User: The target is the RNA-binding S4 domain-containing protein from the Parcubacteria group.

Target sequence: MDNVIFPMRINKYLAQKFNSTRRSVDEFIKKKQVFINNKLAVLGDKVQATDVVEFRYRGKLPPPSSKYRS

Starting binder: DDEEEEYAREMARRIIRAIERAGPGEPLVYTIRRKNLRTKRERRAMMAFIPLAFQILDEYMERTGRSPEFYISILDAQSQ

Co-folded model of the target and the binder:
């Protein structure tokens, strides 16, 4: 019997959801392209069943809402 | 696999059309819905599609100088 631990590691969660491998998911996380509840995910992060997970093209780019720069 | 490639190509055409229809500065949101993930093949094809979509956006940015905001949201069973 596998342990279904709540919360679950993000790479396992996405690999199960997309019938993929944790290695494939880790590539997106390494590229800063995975977000959990609008916060950048890192390797080893965990998710709750209610969390919102997104893949974002912008990745680690600065948020567009920066007010002033110089 | 030919079927995964064909699926991904069709999705890429949809992204290109959406980019061309969207005005400058408008975000593009693609939502993965449960109906798109019914079979194991569809789930794997969707996972293959994500990096292809981002590659298409990279090429679009290089060609046009535009920087679209694009993200792929995953609707869980409890999206409220």
């Amino acid at each position: 019997m596998d342990n279904v631990i709540f919360p679950m590691r993000i790479n396992k969660y996405l690999a199960q959801k997309f019938n993929s491998t944790r290695r494939s998911v880790d590539e997106f996380i390494k590229k800063k392209q995975v977000f959990i509840n609008n916060k950048l995910a890192v390797l080893g992060d965990k998710v709750q069943a209610t969390d919102v997970v997104e893949f974002r093209y912008r990745g680690k780019l600065p948020p567009p809402s920066s007010k002033y720069r110089s | 696999d030919d079927e995964e490639e064909e699926y991904a190509r069709e999705m890429a055409r949809r992204i290109i059309r959406a980019i061309e229809r969207a005005g400058p500065g408008e975000p593009l949101v693609y939502t993965i819905r449960r109906k798109n993930l019914r079979t194991k093949r569809e789930r794997r094809a969707m996972m293959a599609f994500i990096p292809l979509a981002f590659q298409i956006l990279d090429e679009y940015m290089e060609r046009t100088g535009r920087s679209p905001e694009f993200y792929i949201s995953i609707l869980d069973a409890q999206s409220q």

Advisor: Every structure and binding outcome here is a prediction from a modeled interface, not a measurement.

User: What does Y71R/S73R do to the binder?

Advisor: By the model, it is more likely to bind, and becomes the best design so far. On the binder's second strand, S73 hydrogen-bonds to target E54, whereas R73 forms a salt bridge with it and touches target V52. Binder R71 keeps the tyrosine's contact with target R56, despite their like charges, and also reaches E54. Pairing with that acid plausibly explains the gain, though neither mutation is tested alone.

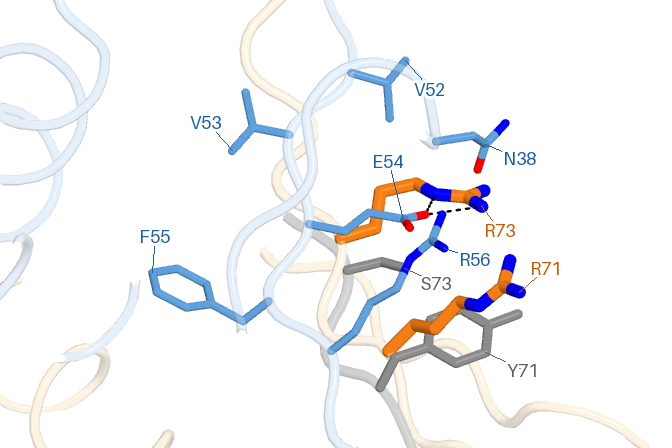
Y71R/S73R, old side chains gray and new ones orange, with target V52, E54 and R56 in blue. These views use one predicted model apiece and draw its polar contacts as dashes; the text counts only contacts that most of the models share.

User: What about R71I/I72S?

Advisor: This mutant is far less likely to bind, by the model. Beforehand, binder R71 lies against target E54 and R56, and binder I72 pairs its backbone with target F55. The mutant cannot be placed reliably, so its contacts are unknown. Serine may weaken the strand, or losing the arginine may matter.

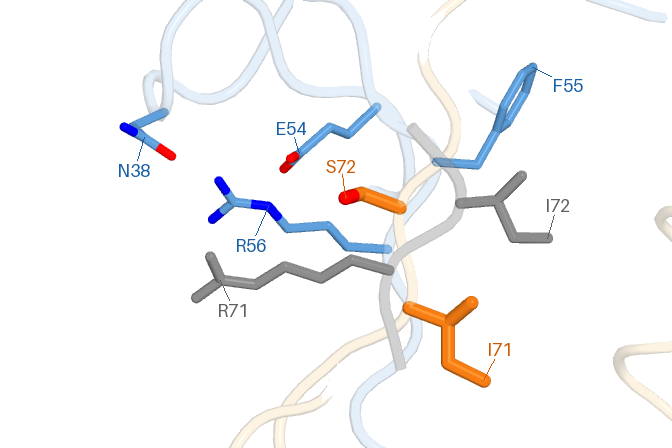
R71I/I72S laid onto the earlier design's pose, beside target E54, F55 and R56.

User: How does R73E/I74V fare?

Advisor: The model makes binding far less likely. Binder E73 replaces the salt bridge to target E54 with a meeting of negative charges, the probable cause. Binder V74 retains the backbone hydrogen bond to target V53 and the packing against F18 and F55, adding L14 and K17.

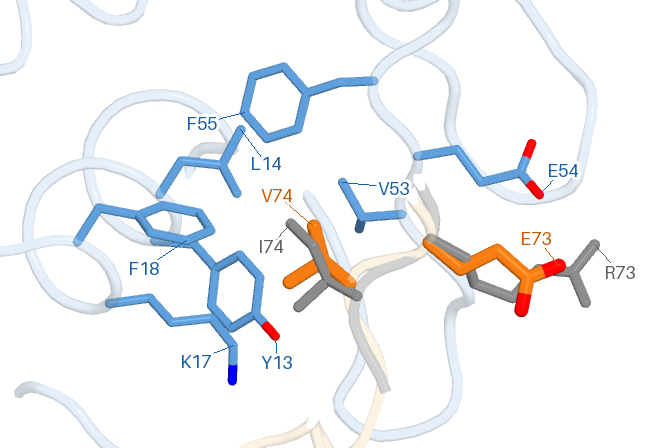
R73E/I74V with target L14, K17, F18, V53, E54 and F55.

User: And R71A/R73E?

Advisor: It is far less likely to bind, according to the model. Binder A71 still touches target R56 but no longer reaches E54, binder E73 again puts an acid beside that target glutamate, and the pose shifts. Both mutants containing R73E suggest charge repulsion, although neither isolates it.

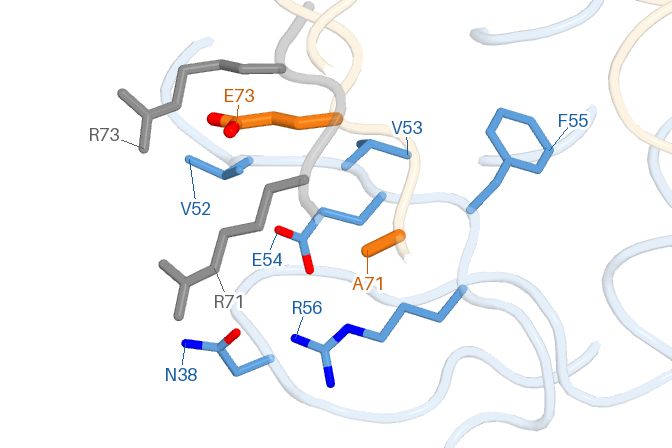
R71A/R73E near target V52, E54 and R56.

User: What happens with M61Y?

Advisor: Binding becomes more likely in the model, making this the best design so far. On the binder's second helix, M61 touches target G59. The tyrosine instead lies along target K60, P62 and P63 and hydrogen-bonds to the backbone of target L61. A ring tipped with a hydroxyl seems suited to this stretch of prolines and accessible backbone.

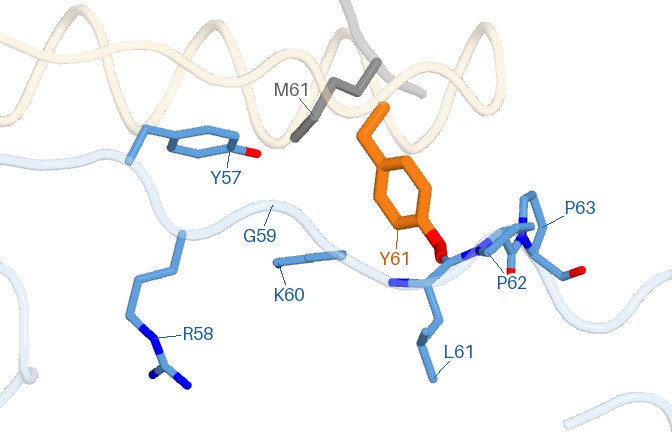
M61Y alongside target G59, K60, L61, P62 and P63.

User: What does F54M/S67R change?

Advisor: The mutant is about as likely to bind, by the model, and is not kept. Binder M54 stays against target F55, R56 and Y57 but loses Q33. In a binder loop, R67 keeps serine's hydrogen bond to the target K60 backbone, adds one to the R58 backbone, and moves its packing from G59 and K60 to Y57. Gains and losses may cancel.

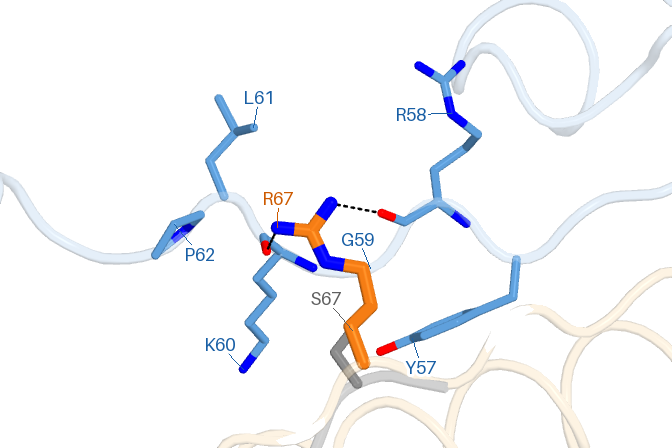
S67R beside target Y57, R58, G59 and K60.

User: How about P51R/S67R?

Advisor: This pair is more likely to bind, by the model, and both mutations join the best design so far. Binder P51 only grazes target F28, while R51 rests against it, hydrogen-bonds to S24 and forms a salt bridge with E27. Removing proline may also steady the helix. Binder R67 again reaches target Y57 and the R58 backbone. Since S67R brings no net gain alongside F54M, P51R is the likelier contributor, but that remains an inference.

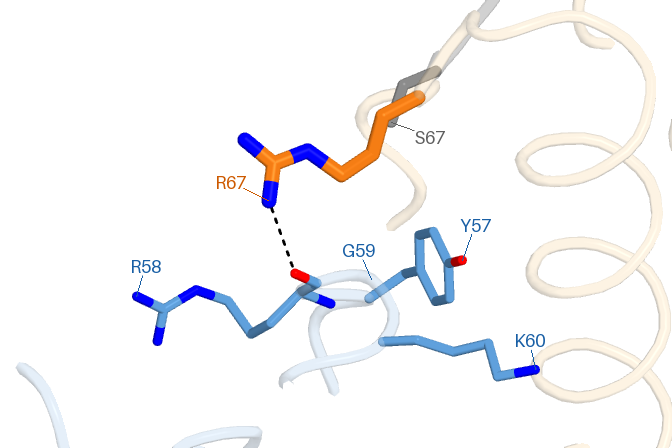
S67R with target Y57, R58, G59 and K60.

User: What does I74V do alone?

Advisor: The model finds binding about equally likely, so isoleucine stays. Both side chains touch target F18, and the backbone bond to target V53 persists. Valine trades packing on target V53 for K17 and F55. This tolerance further implicates R73E in the earlier R73E/I74V result.

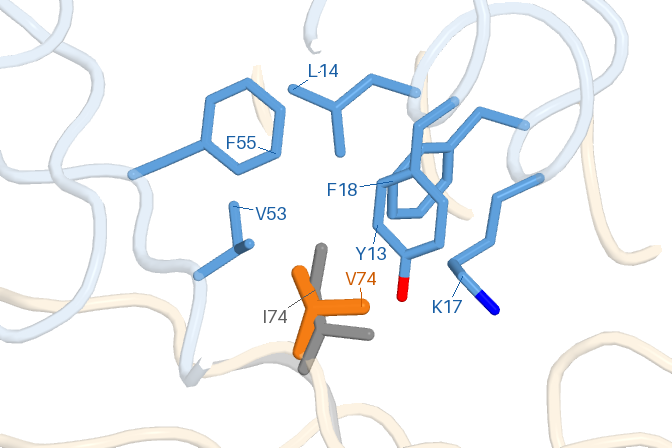
I74V among target K17, F18, V53 and F55.

User: And R43H/I50V?

Advisor: That mutant is less likely to bind, by the model. On the binder's second helix, R43 spans target K17, F18 and N19, whereas histidine only hydrogen-bonds to the K17 backbone. Binder V50 keeps target F28 and F55 but loses F18. Both shorter side chains withdraw from F18, which may account for the decline.

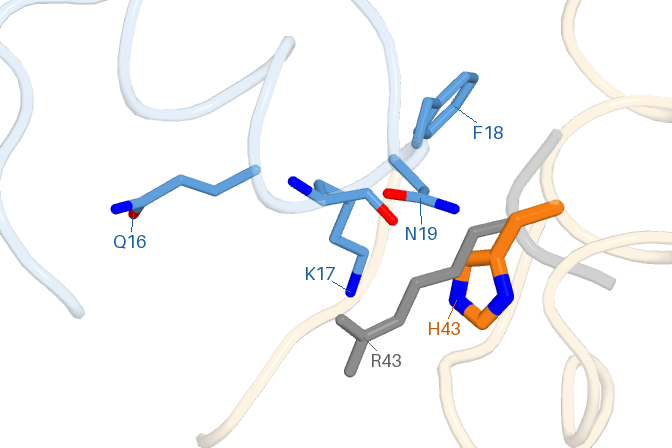
R43H next to target K17, F18 and N19.

User: What comes of R51F/R73K?

Advisor: By the model, it is about as likely to bind, and both arginines stay. Binder F51 touches target S24 and F28 without arginine's hydrogen bonds or salt bridge to E27. Binder K73 lies against target V52 and E54, losing the salt bridge but staying positive. Neither bridge appears essential, perhaps because aromatic packing and a compatible charge suffice.

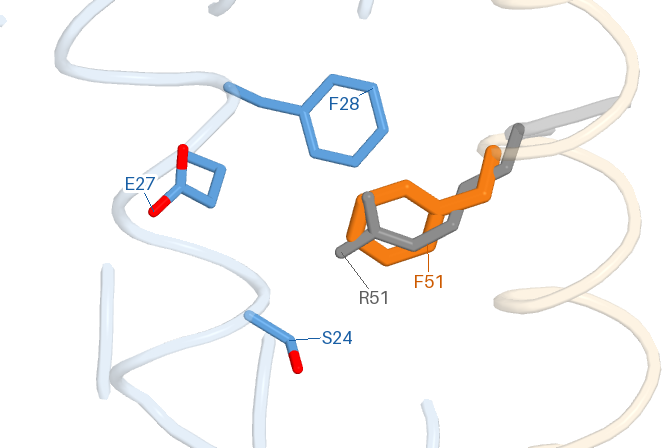
R51F facing target S24, E27 and F28.

User: What about R43Q?

Advisor: The predicted likelihood of binding is essentially unchanged, and the mutation is not kept. Glutamine covers target K17, F18 and N19 as arginine does, suggesting that reach matters more than charge at binder position 43.

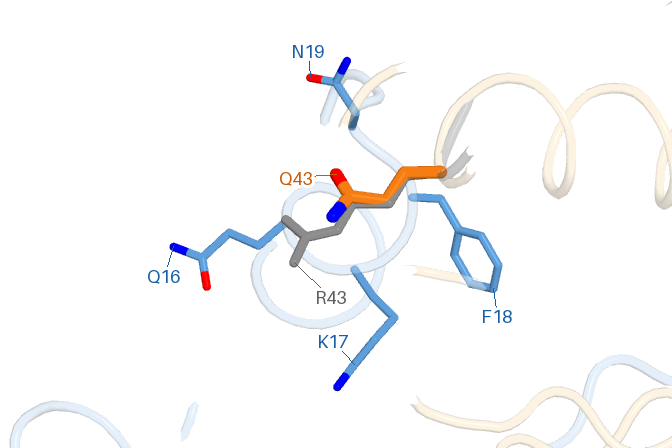
R43Q beside target K17, F18 and N19.

User: How does K40Q/L57Y turn out?

Advisor: It is less likely to bind in the model. Both positions are on the binder's second helix. Q40 still touches target N19, with a side-chain hydrogen bond replacing one involving backbone. The binder's new tyrosine remains against target Y57 but loses the backbone hydrogen bond seen with leucine. These modest changes do not clearly explain the decline.

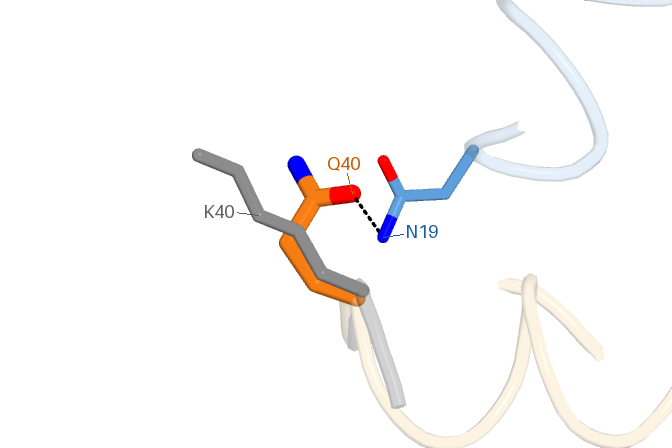
K40Q with target N19.

User: What is the effect of L37V/F70H?

Advisor: Binding is far less likely, by the model. Binder loop residue L37 leans on target K17 and F18, and binder F70 pairs its backbone with target Y57. Neither replacement holds a stable contact with the target. Valine may be too short, and histidine may unsettle the strand, loosening separate parts of the interface together.

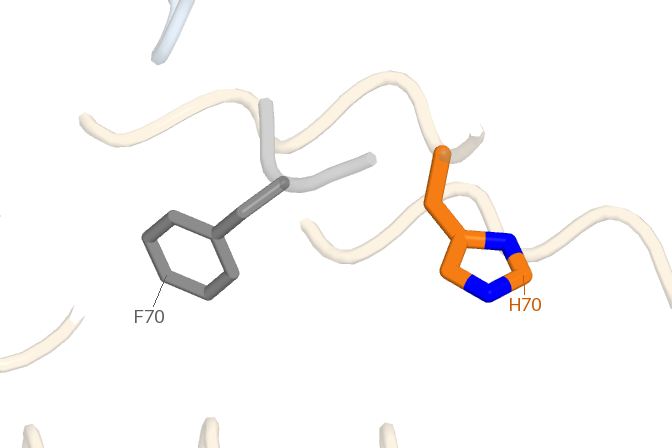
F70H, with the old binder laid onto the new pose and no target residue close enough to draw.

User: And L37S/M47Q?

Advisor: The model rates this mutant less likely to bind. Binder S37 gives up target K17 and F18, as valine does. On the binder helix, Q47 keeps methionine's contacts with target F18 and F28 and adds hydrogen bonds to S20 and S24. Those bonds apparently cannot make up for reduced hydrophobic cover around F18.

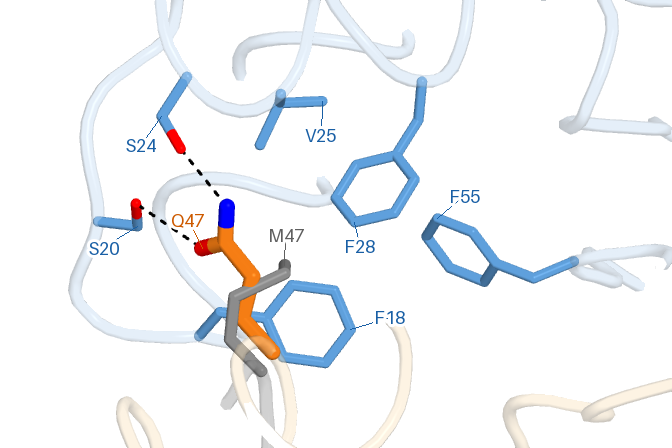
M47Q among target F18, S20, S24 and F28.

User: What does I72V do?

Advisor: It leaves the design about as likely to bind, by the model, and is not carried forward. Binder position 72 meets target F55 through a backbone hydrogen bond, which valine, another good strand former, preserves.

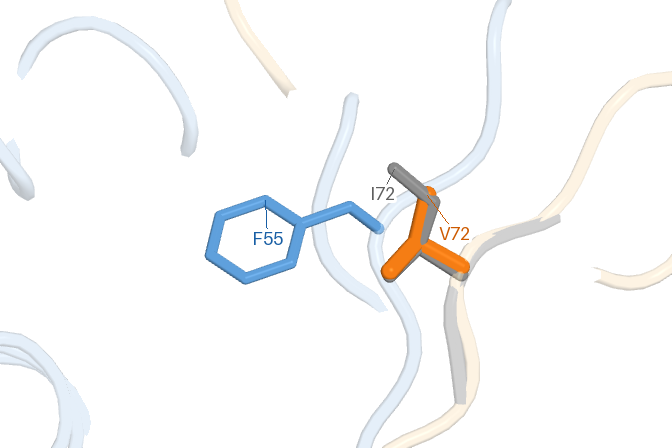
I72V opposite target F55.

User: How about F54M/F70M?

Advisor: The model finds it more likely to bind, so it becomes the best design so far. Binder M54 keeps target Q33, F55 and Y57 while releasing F28 and R56, and binder M70 preserves the backbone pairing with target Y57. Nearby, binder Y61 gains target G59 and binder P68 gains target Y57. Flexible methionines may let this region settle against the target loop, but neither can be credited alone.

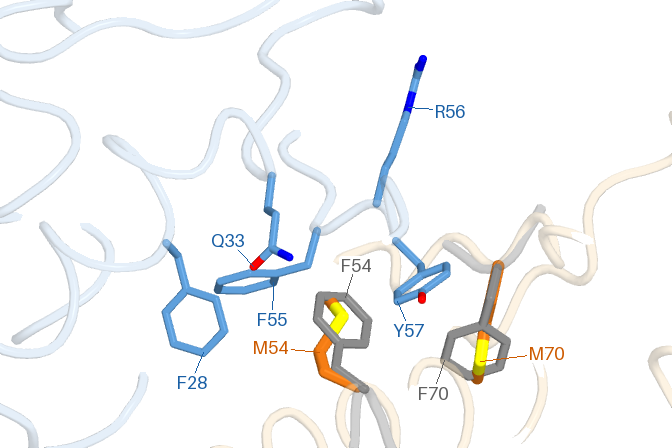
F54M/F70M with target F28, Q33, F55, R56 and Y57.

User: What does I72V do in this background?

Advisor: Here the mutant is less likely to bind, by the model. The backbone bond to target F55 remains, and only the packing of binder D76 against target K17 disappears. The contacts do not readily explain why the same mutation now has a cost. Perhaps isoleucine's bulk matters more once the two binder phenylalanines are gone.

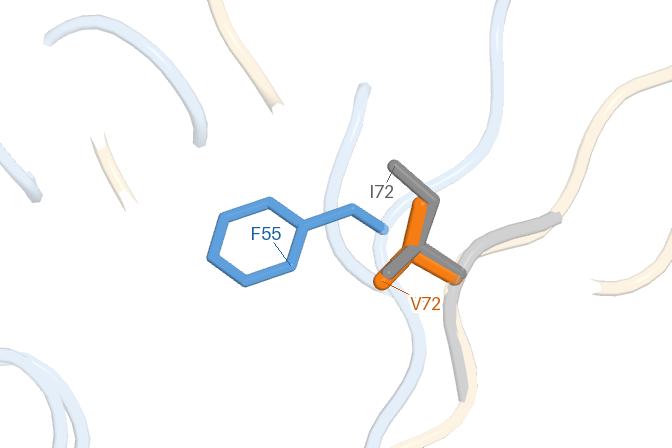
I72V beside target F55.

User: And R21A?

Advisor: Predicted binding is about as likely as before, so R21 stays. This position is on the binder's first helix, where neither arginine nor alanine makes a lasting contact with the target.

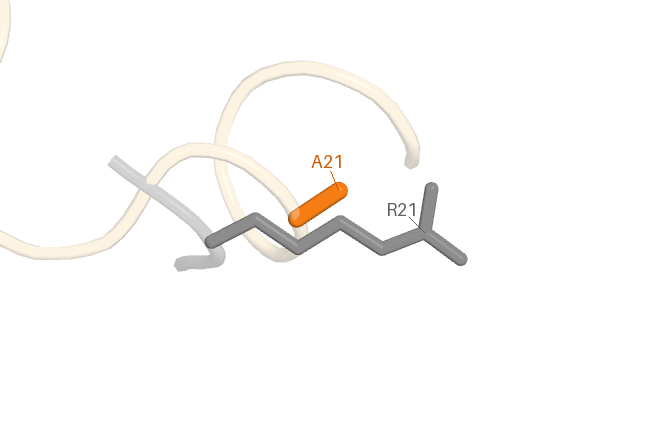
R21A, with no target residue near enough to show.

User: Which design is best overall?

Advisor: The one carrying P51R/F54M/M61Y/S67R/F70M/Y71R/S73R. By the model, it is far more likely to bind than the starting binder, and its interface is confidently predicted.

Final binder: DDEEEEYAREMARRIIRAIERAGPGEPLVYTIRRKNLRTKRERRAMMAFIRLAMQILDEYYERTGRRPEMRIRILDAQSQ

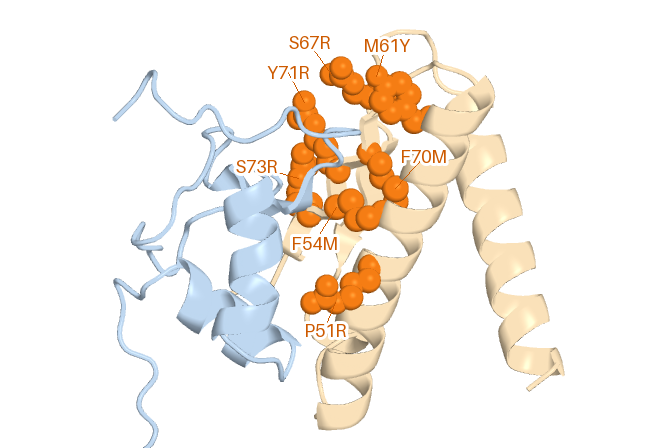
The whole final complex, with the target pale blue, the binder pale orange and side chains that differ from the start as orange spheres.

User: What does this target want from a binder?

Advisor: The predictions favor a strand whose positions 70, 72 and 74 pair backbones with target Y57, F55 and V53. Hydrophobic residues suit them: methionine at 70, isoleucine at 72, and isoleucine or valine at 74. Between them, binder positions 71 and 73 do well with positive side chains near target E54.

They also favor covering target F18 and F28 with binder L37, M47 and I50, flanked by a long side chain at 43, arginine or glutamine, and a large one at 51, arginine or phenylalanine. Around target Y57 and the loop following it, the favored binder combination is M54, L57, D58, Y61 and R67.

The changes to avoid, mostly inferred from paired mutations, are an acid facing target E54, polar replacements at binder positions 70 and 72, the K40Q/L57Y combination, and shorter side chains that leave target F18 less covered.